# Editing an antibody Fv against a seahorse CARD protein

The target was a CARD domain-containing protein from Hippocampus comes: LLDEELRRVSTDFAERVSAEVTNQLLSDLLGASLNEGERDAIIQGHVIQTHRARALIDTVRKKGPEASRIMIFHLERRDSTLHGHLGLPRIPTPQAAKIPQALKQETSLN

The starting binder was an antibody Fv with heavy and light variable domains: VH: QVQLVQSGAEVKKPGSSVKVSCKASGGSFSGSAISWVRQAPGQGLEWMGWIIPFLRTTNYAQKFQGRVIITADESSNTAYMELNSLKSEDTAVYYCAKSSEEAFYSGSLRDLMIFGIWGQGTMVTVSS VL: DIVLTQTPLSLPVSLGDQASISCRSSQSLVDSDGNNWLHWYLQKPGQSPKLLIYKASNRFSGVPDRFSGSGSGTDFTLKISRVEAEDLGVYFCSQNIQLNRLTFGAGTKLELK

The two are predicted to dock like this:
Amino acid sequence: LLDEELRRVSTDFAERVSAEVTNQLLSDLLGASLNEGERDAIIQGHVIQTHRARALIDTVRKKGPEASRIMIFHLERRDSTLHGHLGLPRIPTPQAAKIPQALKQETSLN
Amino acid sequence: QVQLVQSGAEVKKPGSSVKVSCKASGGSFSGSAISWVRQAPGQGLEWMGWIIPFLRTTNYAQKFQGRVIITADESSNTAYMELNSLKSEDTAVYYCAKSSEEAFYSGSLRDLMIFGIWGQGTMVTVSS
Amino acid sequence: DIVLTQTPLSLPVSLGDQASISCRSSQSLVDSDGNNWLHWYLQKPGQSPKLLIYKASNRFSGVPDRFSGSGSGTDFTLKISRVEAEDLGVYFCSQNIQLNRLTFGAGTKLELK
Repeated sequence: LLDEELRRVSTDFAERVSAEVTNQLLSDLLGASLNEGERDAIIQGHVIQTHRARALIDTVRKKGPEASRIMIFHLERRDSTLHGHLGLPRIPTPQAAKIPQALKQETSLN
Repeated sequence: QVQLVQSGAEVKKPGSSVKVSCKASGGSFSGSAISWVRQAPGQGLEWMGWIIPFLRTTNYAQKFQGRVIITADESSNTAYMELNSLKSEDTAVYYCAKSSEEAFYSGSLRDLMIFGIWGQGTMVTVSS
Repeated sequence: DIVLTQTPLSLPVSLGDQASISCRSSQSLVDSDGNNWLHWYLQKPGQSPKLLIYKASNRFSGVPDRFSGSGSGTDFTLKISRVEAEDLGVYFCSQNIQLNRLTFGAGTKLELK
């Protein structure tokens, strides 16, 4: 189960993830894996980055496999190197493999 | 070009349930989200919830939590919205909506909730 | 919930006029990447809504270039440089910064004087 995957990697994630990626994940997960109160508690309750990152992954994994799937999806997009280092599974996105050429061209211009 | 075709109009009594279907044609909703939005006569738009099948996740507006069930059958490219314990205030046109392929290029799940494609709407009338 | 306040609620115009519609949000709609998650839809009489502008300023495919969106944070504007008959209807702003709390403005009816 994906929440057990997050439990397995939680210490390594907390020690390695950057503050920038932590903030990006907090924003990405709002309204999906985290409610506003949970996001605010993570930010306001932890001033040390490692503690904030630990609070993030622990809050998400304790909400179950669906919430954890969403976090794993976003972690790959935000820090593919860390995602790979942690040995986390890839969450397939058919649109990434099947984007029409016109949409791919628009994405490339970013 | 994906089109969303919804089931026909329904007349319901208070206390009953309604289940509206939304079929994608001309493509698949794989990699998409399907959202449901309703509009009472003469009123604005009200988001009810979404389903993202590839993440196996649903989410409901708090107002509808406990009364709405959104499901999807990927094999038939059909999503469903069931609203239980109907009241007269639930009289509305119910729309399904999804993002176009154009929107999912940023990598954010928020892109899936930019409604580029809408169904034709299903009128649900709740009267005694 | 995030409240979107549209002004005006009714906007009478003559064809060829410039039109401007405001949407103000009770909370910031900008995410960690700097994107503004504010979108504009048009609903013509008897039709489903259709997307005009996404992420504050991007015209959706097929939307004429007389439509433009601007703004950031909490204040957003939709402009129509030269109103045509096909532009008449109700304009809604919408936000999706929180995936569980999508909301719409009350609408602005663009109508002939």

The site included a helical face of the target, running from Arg69 to Arg78, and loops around Gly31 and Pro94. The heavy chain covered much of that face and reached Pro94, while light CDR-L3 lay along target Leu30 and Gly31. Residues are numbered sequentially along each chain, not by an antibody scheme.

Every structure and binding outcome here was computed, and none was measured. Each variant was compared with the baseline, the best design up to that point.

## 1. Light L99F

The light L99F variant was predicted to be a weaker binder than the baseline. In CDR-L3, Leu99 had formed a backbone-to-backbone hydrogen bond with target Leu30 and rested against target Gly31. The variant could not be placed reliably on the target. Backbone pairing requires a close approach, which the larger, rigid ring may have hindered.

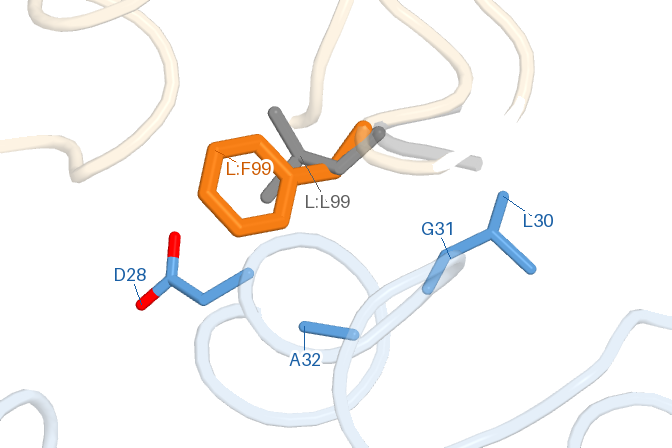
Light L99F near target Asp28, Leu30, Gly31 and Ala32, with the old side chain gray, the new one orange and target residues blue. Here and below, any dashes link polar atoms that lie close in one sampled model; the text goes by what most predictions agree on, which may be fewer bonds.

## 2. Heavy G31M

Heavy G31M hurt predicted binding severely. Gly31 of CDR-H1 had only grazed target Pro94 and Gln95, and with methionine no dependable pose emerged. Glycine fits tight spaces and adopts backbone angles that other residues resist, so either property could have mattered.

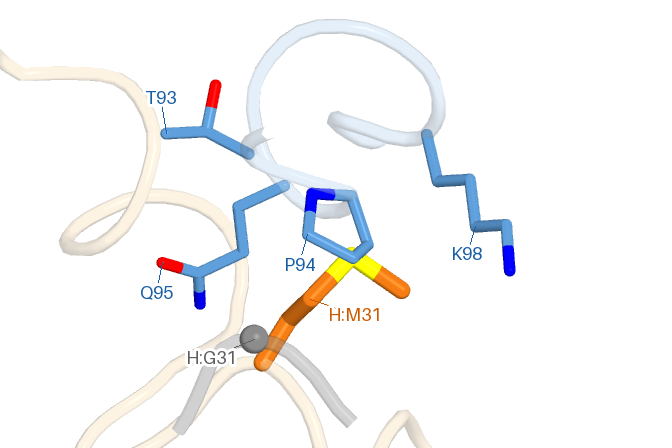
Heavy G31M laid onto the earlier pose, near target Thr93, Pro94, Gln95 and Lys98.

## 3. Heavy R110K

Carrying heavy R110K, the Fv was expected to bind like the baseline. Arg110 of CDR-H3 had donated a hydrogen bond to the backbone of target Ser27, whereas lysine only brushed that residue. A long, positively charged side chain apparently sufficed without the bond. With no gain, the baseline kept arginine.

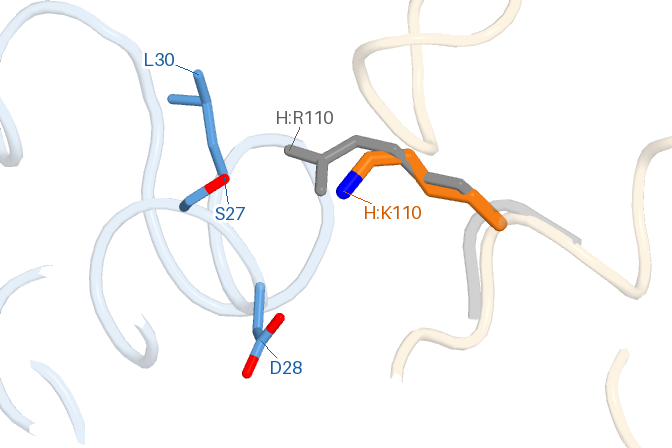
Heavy R110K near target Ser27, Asp28 and Leu30.

## 4. Heavy G31L

With heavy G31L, predicted affinity fell sharply. Glycine's faint contact with target Pro94 and Gln95 again gave way to an uncertain pose. Branched leucine fared as poorly as flexible methionine, suggesting that the shape of the added side chain was not the issue.

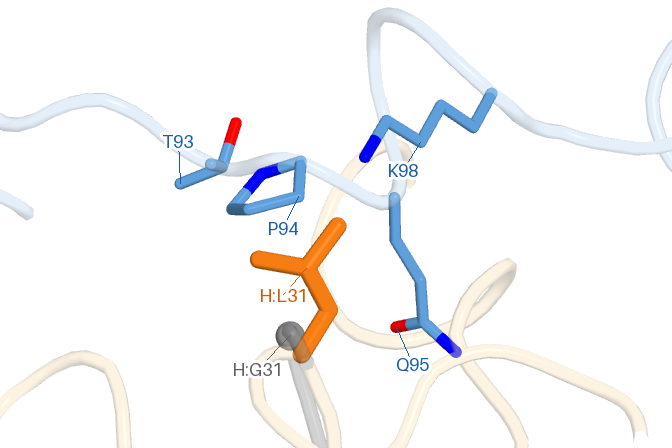
Heavy G31L laid onto the earlier pose, near target Thr93, Pro94, Gln95 and Lys98.

## 5. Light D33L

Light D33L left the binder on par with the baseline in predicted binding. Asp33 of CDR-L1 had formed a salt bridge with target Arg78, and leucine instead leaned on target Gln24. Heavy Arg56 also lost its packing against target Arg69, and heavy Gly107 its backbone hydrogen bond to target Arg77. The new contact may have offset these losses, or they may have been worth little. The edit was not kept.

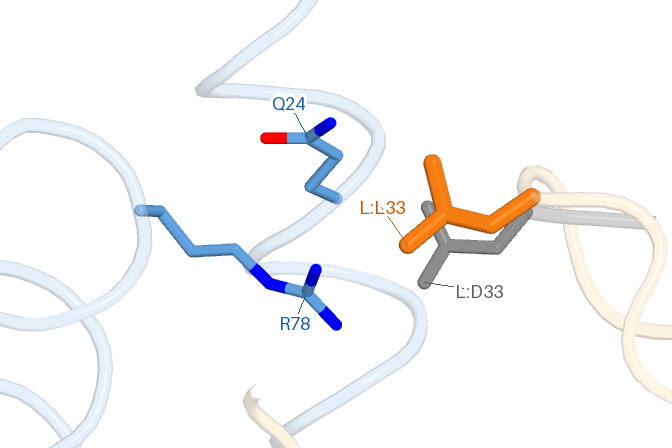
Light D33L near target Gln24 and Arg78.

## 6. Light Q98K

Light Q98K rendered the Fv neither more nor less potent in the prediction. Like glutamine, lysine at this CDR-L3 position lay against target Leu30, and it added packing and a salt bridge with target Glu36. However, the hydrogen bond from heavy Gly107 to target Arg77 disappeared. Salt bridges often yield little because both charges must shed water, which may have applied here. Gln98 stayed.

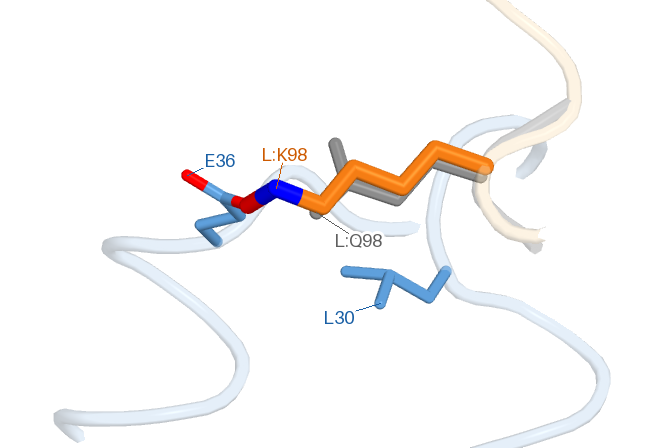
Light Q98K near target Leu30 and Glu36.

## 7. Light Y54M

The light Y54M variant was predicted to be a much weaker binder, and its placement was unreliable. Tyr54 of CDR-L2 had made no consistent contact with the target, so the contacts did not explain the loss. Its ring may have supported neighboring antibody loops.

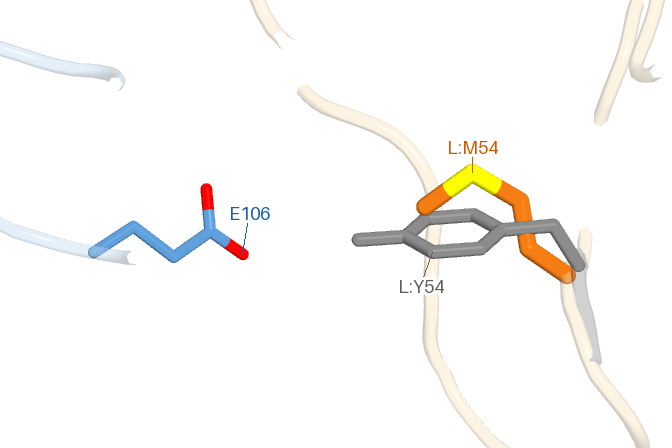
Light Y54M laid onto the earlier pose, near target Glu106.

## 8. Heavy G31A

Heavy G31A did great harm to modelled binding. Adding just a methyl group where glycine had skimmed target Pro94 and Gln95 left no trustworthy pose. With methionine, leucine and alanine all costly, the likeliest inference was that CDR-H1 needed glycine's backbone freedom or had no room for any side chain.

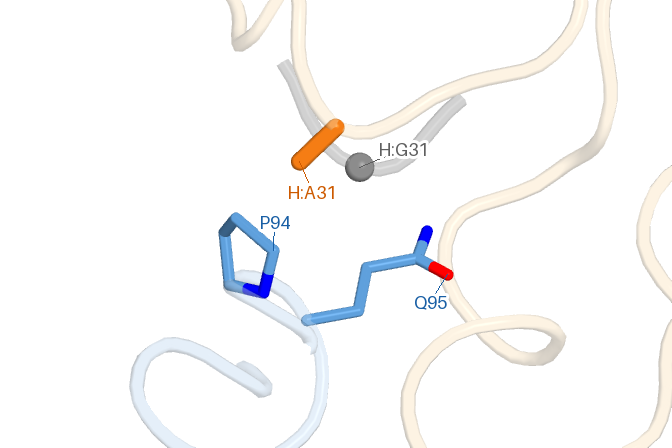
Heavy G31A laid onto the earlier pose, near target Pro94 and Gln95.

## 9. Heavy L109T

Carrying heavy L109T, the Fv was expected to bind far worse than the baseline. Leu109 of CDR-H3 had nestled against target Phe73 and His74, but the variant had no well-defined pose. Threonine is shorter and bears a hydroxyl, so it probably could not provide the same nonpolar cover for these rings.

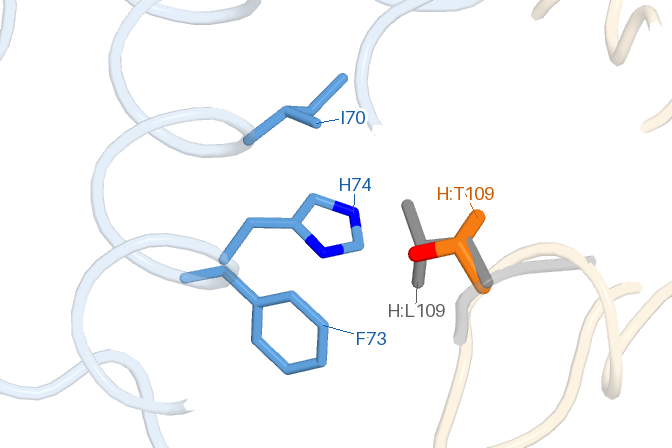
Heavy L109T laid onto the earlier pose, near target Ile70, Phe73 and His74.

## 10. Light N100D

With light N100D, predicted affinity rose, and this variant became the baseline. Both asparagine and aspartate at this CDR-L3 position packed against target Gly31 and paired with it through a backbone hydrogen bond. The pose shifted, but these unchanged contacts did not explain the gain. Aspartate has nearly the same shape as asparagine, so its negative charge may have been responsible.

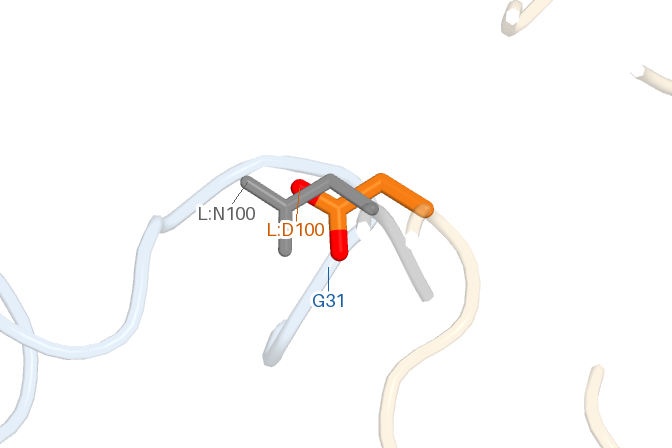
Light N100D near target Gly31.

## 11. Heavy G107F

Heavy G107F made the binder superior to the baseline in predicted binding, and it was carried forward with light N100D. Gly107 of CDR-H3 had made a backbone hydrogen bond to target Arg77, whereas phenylalanine only lightly touched target His74 and Arg77.

The pose moved, however, and new contacts appeared elsewhere. Heavy Ser30 packed against target Pro94, heavy Glu102 hydrogen-bonded to the backbone of target Ala96, and the backbone of heavy Ala103 bonded to target Arg77. The benefit seemed to come from reseating the loops more than from the ring's own contacts.

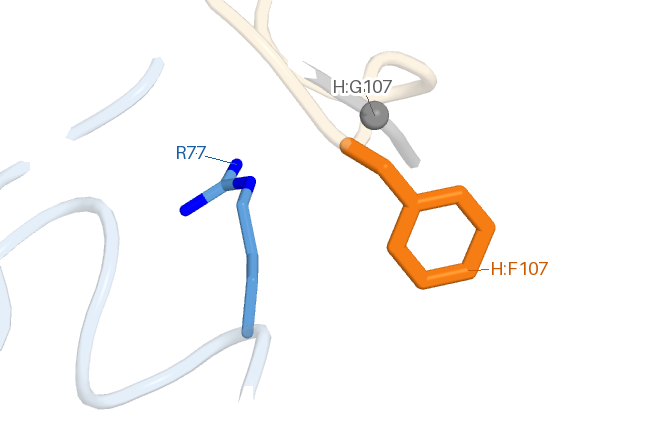
Heavy G107F near target Arg77, with the old binder laid onto the new pose.

## 12. Heavy T57N

Heavy T57N rendered the Fv far less potent in the prediction. Thr57 of CDR-H2 had sat against target Ile70, and the asparagine variant could not be positioned with confidence. Threonine offers a methyl group to such a nonpolar neighbor, and a polar amide was probably a poor substitute.

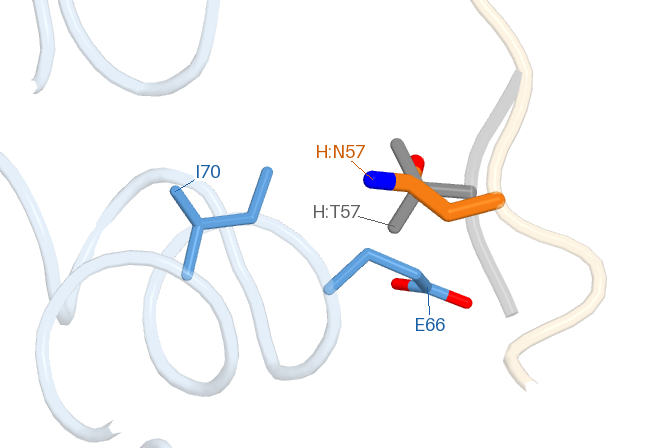
Heavy T57N laid onto the earlier pose, near target Glu66 and Ile70.

## 13. Heavy Y105N

The heavy Y105N variant was predicted to be a stronger binder and became the baseline, retaining both earlier edits. Tyr105 of CDR-H3 had packed against target Gln95 and hydrogen-bonded to it, while asparagine made only glancing contact with target Pro100 and Leu103.

Heavy Phe104 traded target Gln95 for Ala96 and Ala97, and heavy Phe54 also reached Ala97. The hydrogen bonds recently gained by heavy Glu102 and Ala103 were lost. Removing the bulky tyrosine may have let the two phenylalanines settle on the small nonpolar alanines, outweighing those bonds.

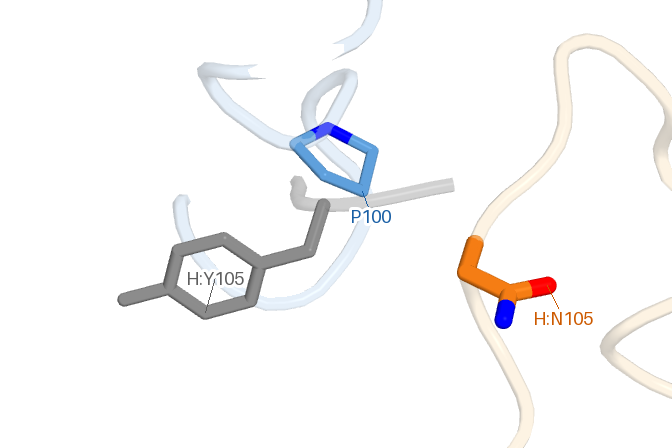
Heavy Y105N near target Pro100, with the old binder laid onto the new pose.

## 14. Heavy R110H

Heavy R110H badly hurt predicted binding. Arginine's hydrogen bond to the backbone of target Ser27 gave way to an unresolved pose. Lysine had been tolerated without that bond, albeit in an earlier baseline, so histidine's shorter reach or largely neutral charge was the more plausible cause.

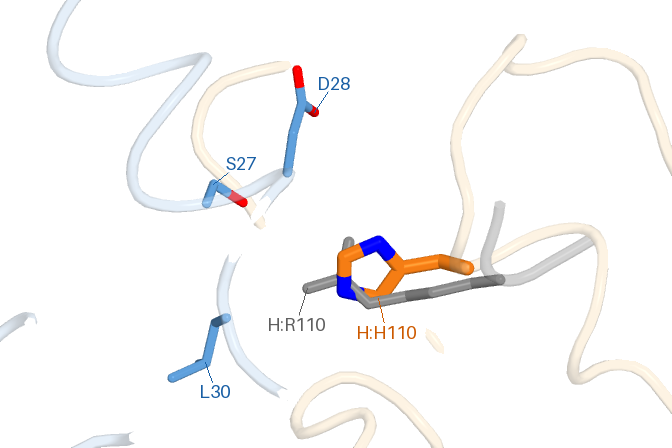
Heavy R110H near target Ser27, Asp28 and Leu30.

## 15. Heavy L55T

Carrying heavy L55T, the Fv was expected to bind much worse than the baseline. Leu55 of CDR-H2 had packed against target Phe73 and made a backbone hydrogen bond to target Arg69. Threonine gave no credible pose. As at heavy position 109, a shorter, more polar residue probably covered Phe73 poorly.

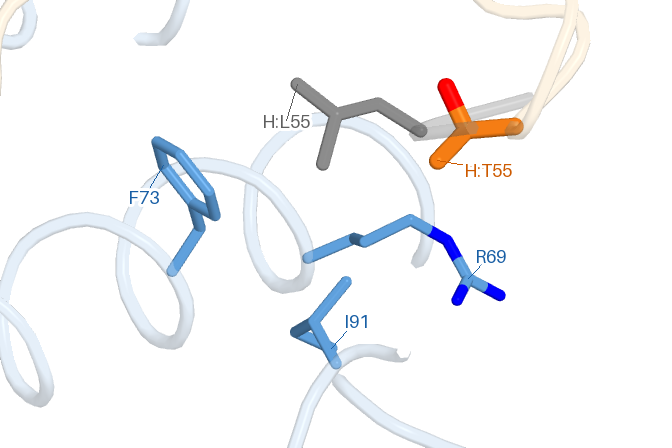
Heavy L55T laid onto the earlier pose, near target Arg69, Phe73 and Ile91.

## The final design and what the target favored

The best design combined light N100D with heavy G107F+Y105N: VH: QVQLVQSGAEVKKPGSSVKVSCKASGGSFSGSAISWVRQAPGQGLEWMGWIIPFLRTTNYAQKFQGRVIITADESSNTAYMELNSLKSEDTAVYYCAKSSEEAFNSFSLRDLMIFGIWGQGTMVTVSS VL: DIVLTQTPLSLPVSLGDQASISCRSSQSLVDSDGNNWLHWYLQKPGQSPKLLIYKASNRFSGVPDRFSGSGSGTDFTLKISRVEAEDLGVYFCSQNIQLDRLTFGAGTKLELK

It was predicted to bind far better than the starting Fv, with a confidently modelled interface. In this complex, heavy Phe107 packed against target Arg77, Arg78, Ile99 and Leu103, and the backbones of heavy Ser106 and Phe107 hydrogen-bonded to Arg77.

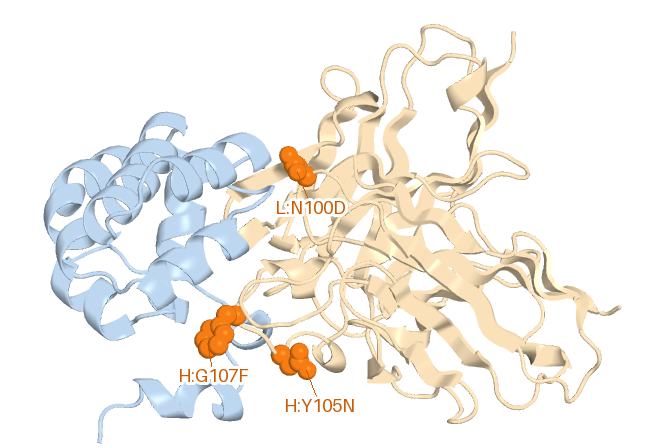
The whole final complex, with the target pale blue, the binder pale orange and side chains that differ from the start as orange spheres.

The predictions favored nonpolar cover for the target's helical face: heavy Leu55 and Leu109 on Phe73, and the methyl-bearing heavy Thr57 on Ile70. They also favored phenylalanine at heavy 107 and the smaller asparagine at heavy 105, a combination that placed heavy Phe54 and Phe104 against target Ala97. Along target Leu30 and Gly31, they favored backbone pairing through light Leu99 and Asp100. Near target Ser27, heavy 110 was best served by a long, positively charged side chain.

The changes to avoid were shorter or more polar residues on the nonpolar patch, histidine at heavy 110, phenylalanine at light 99, methionine in place of light Tyr54, and even a small side chain at heavy Gly31. Removing or adding a salt bridge through light 33 or 98 made little predicted difference.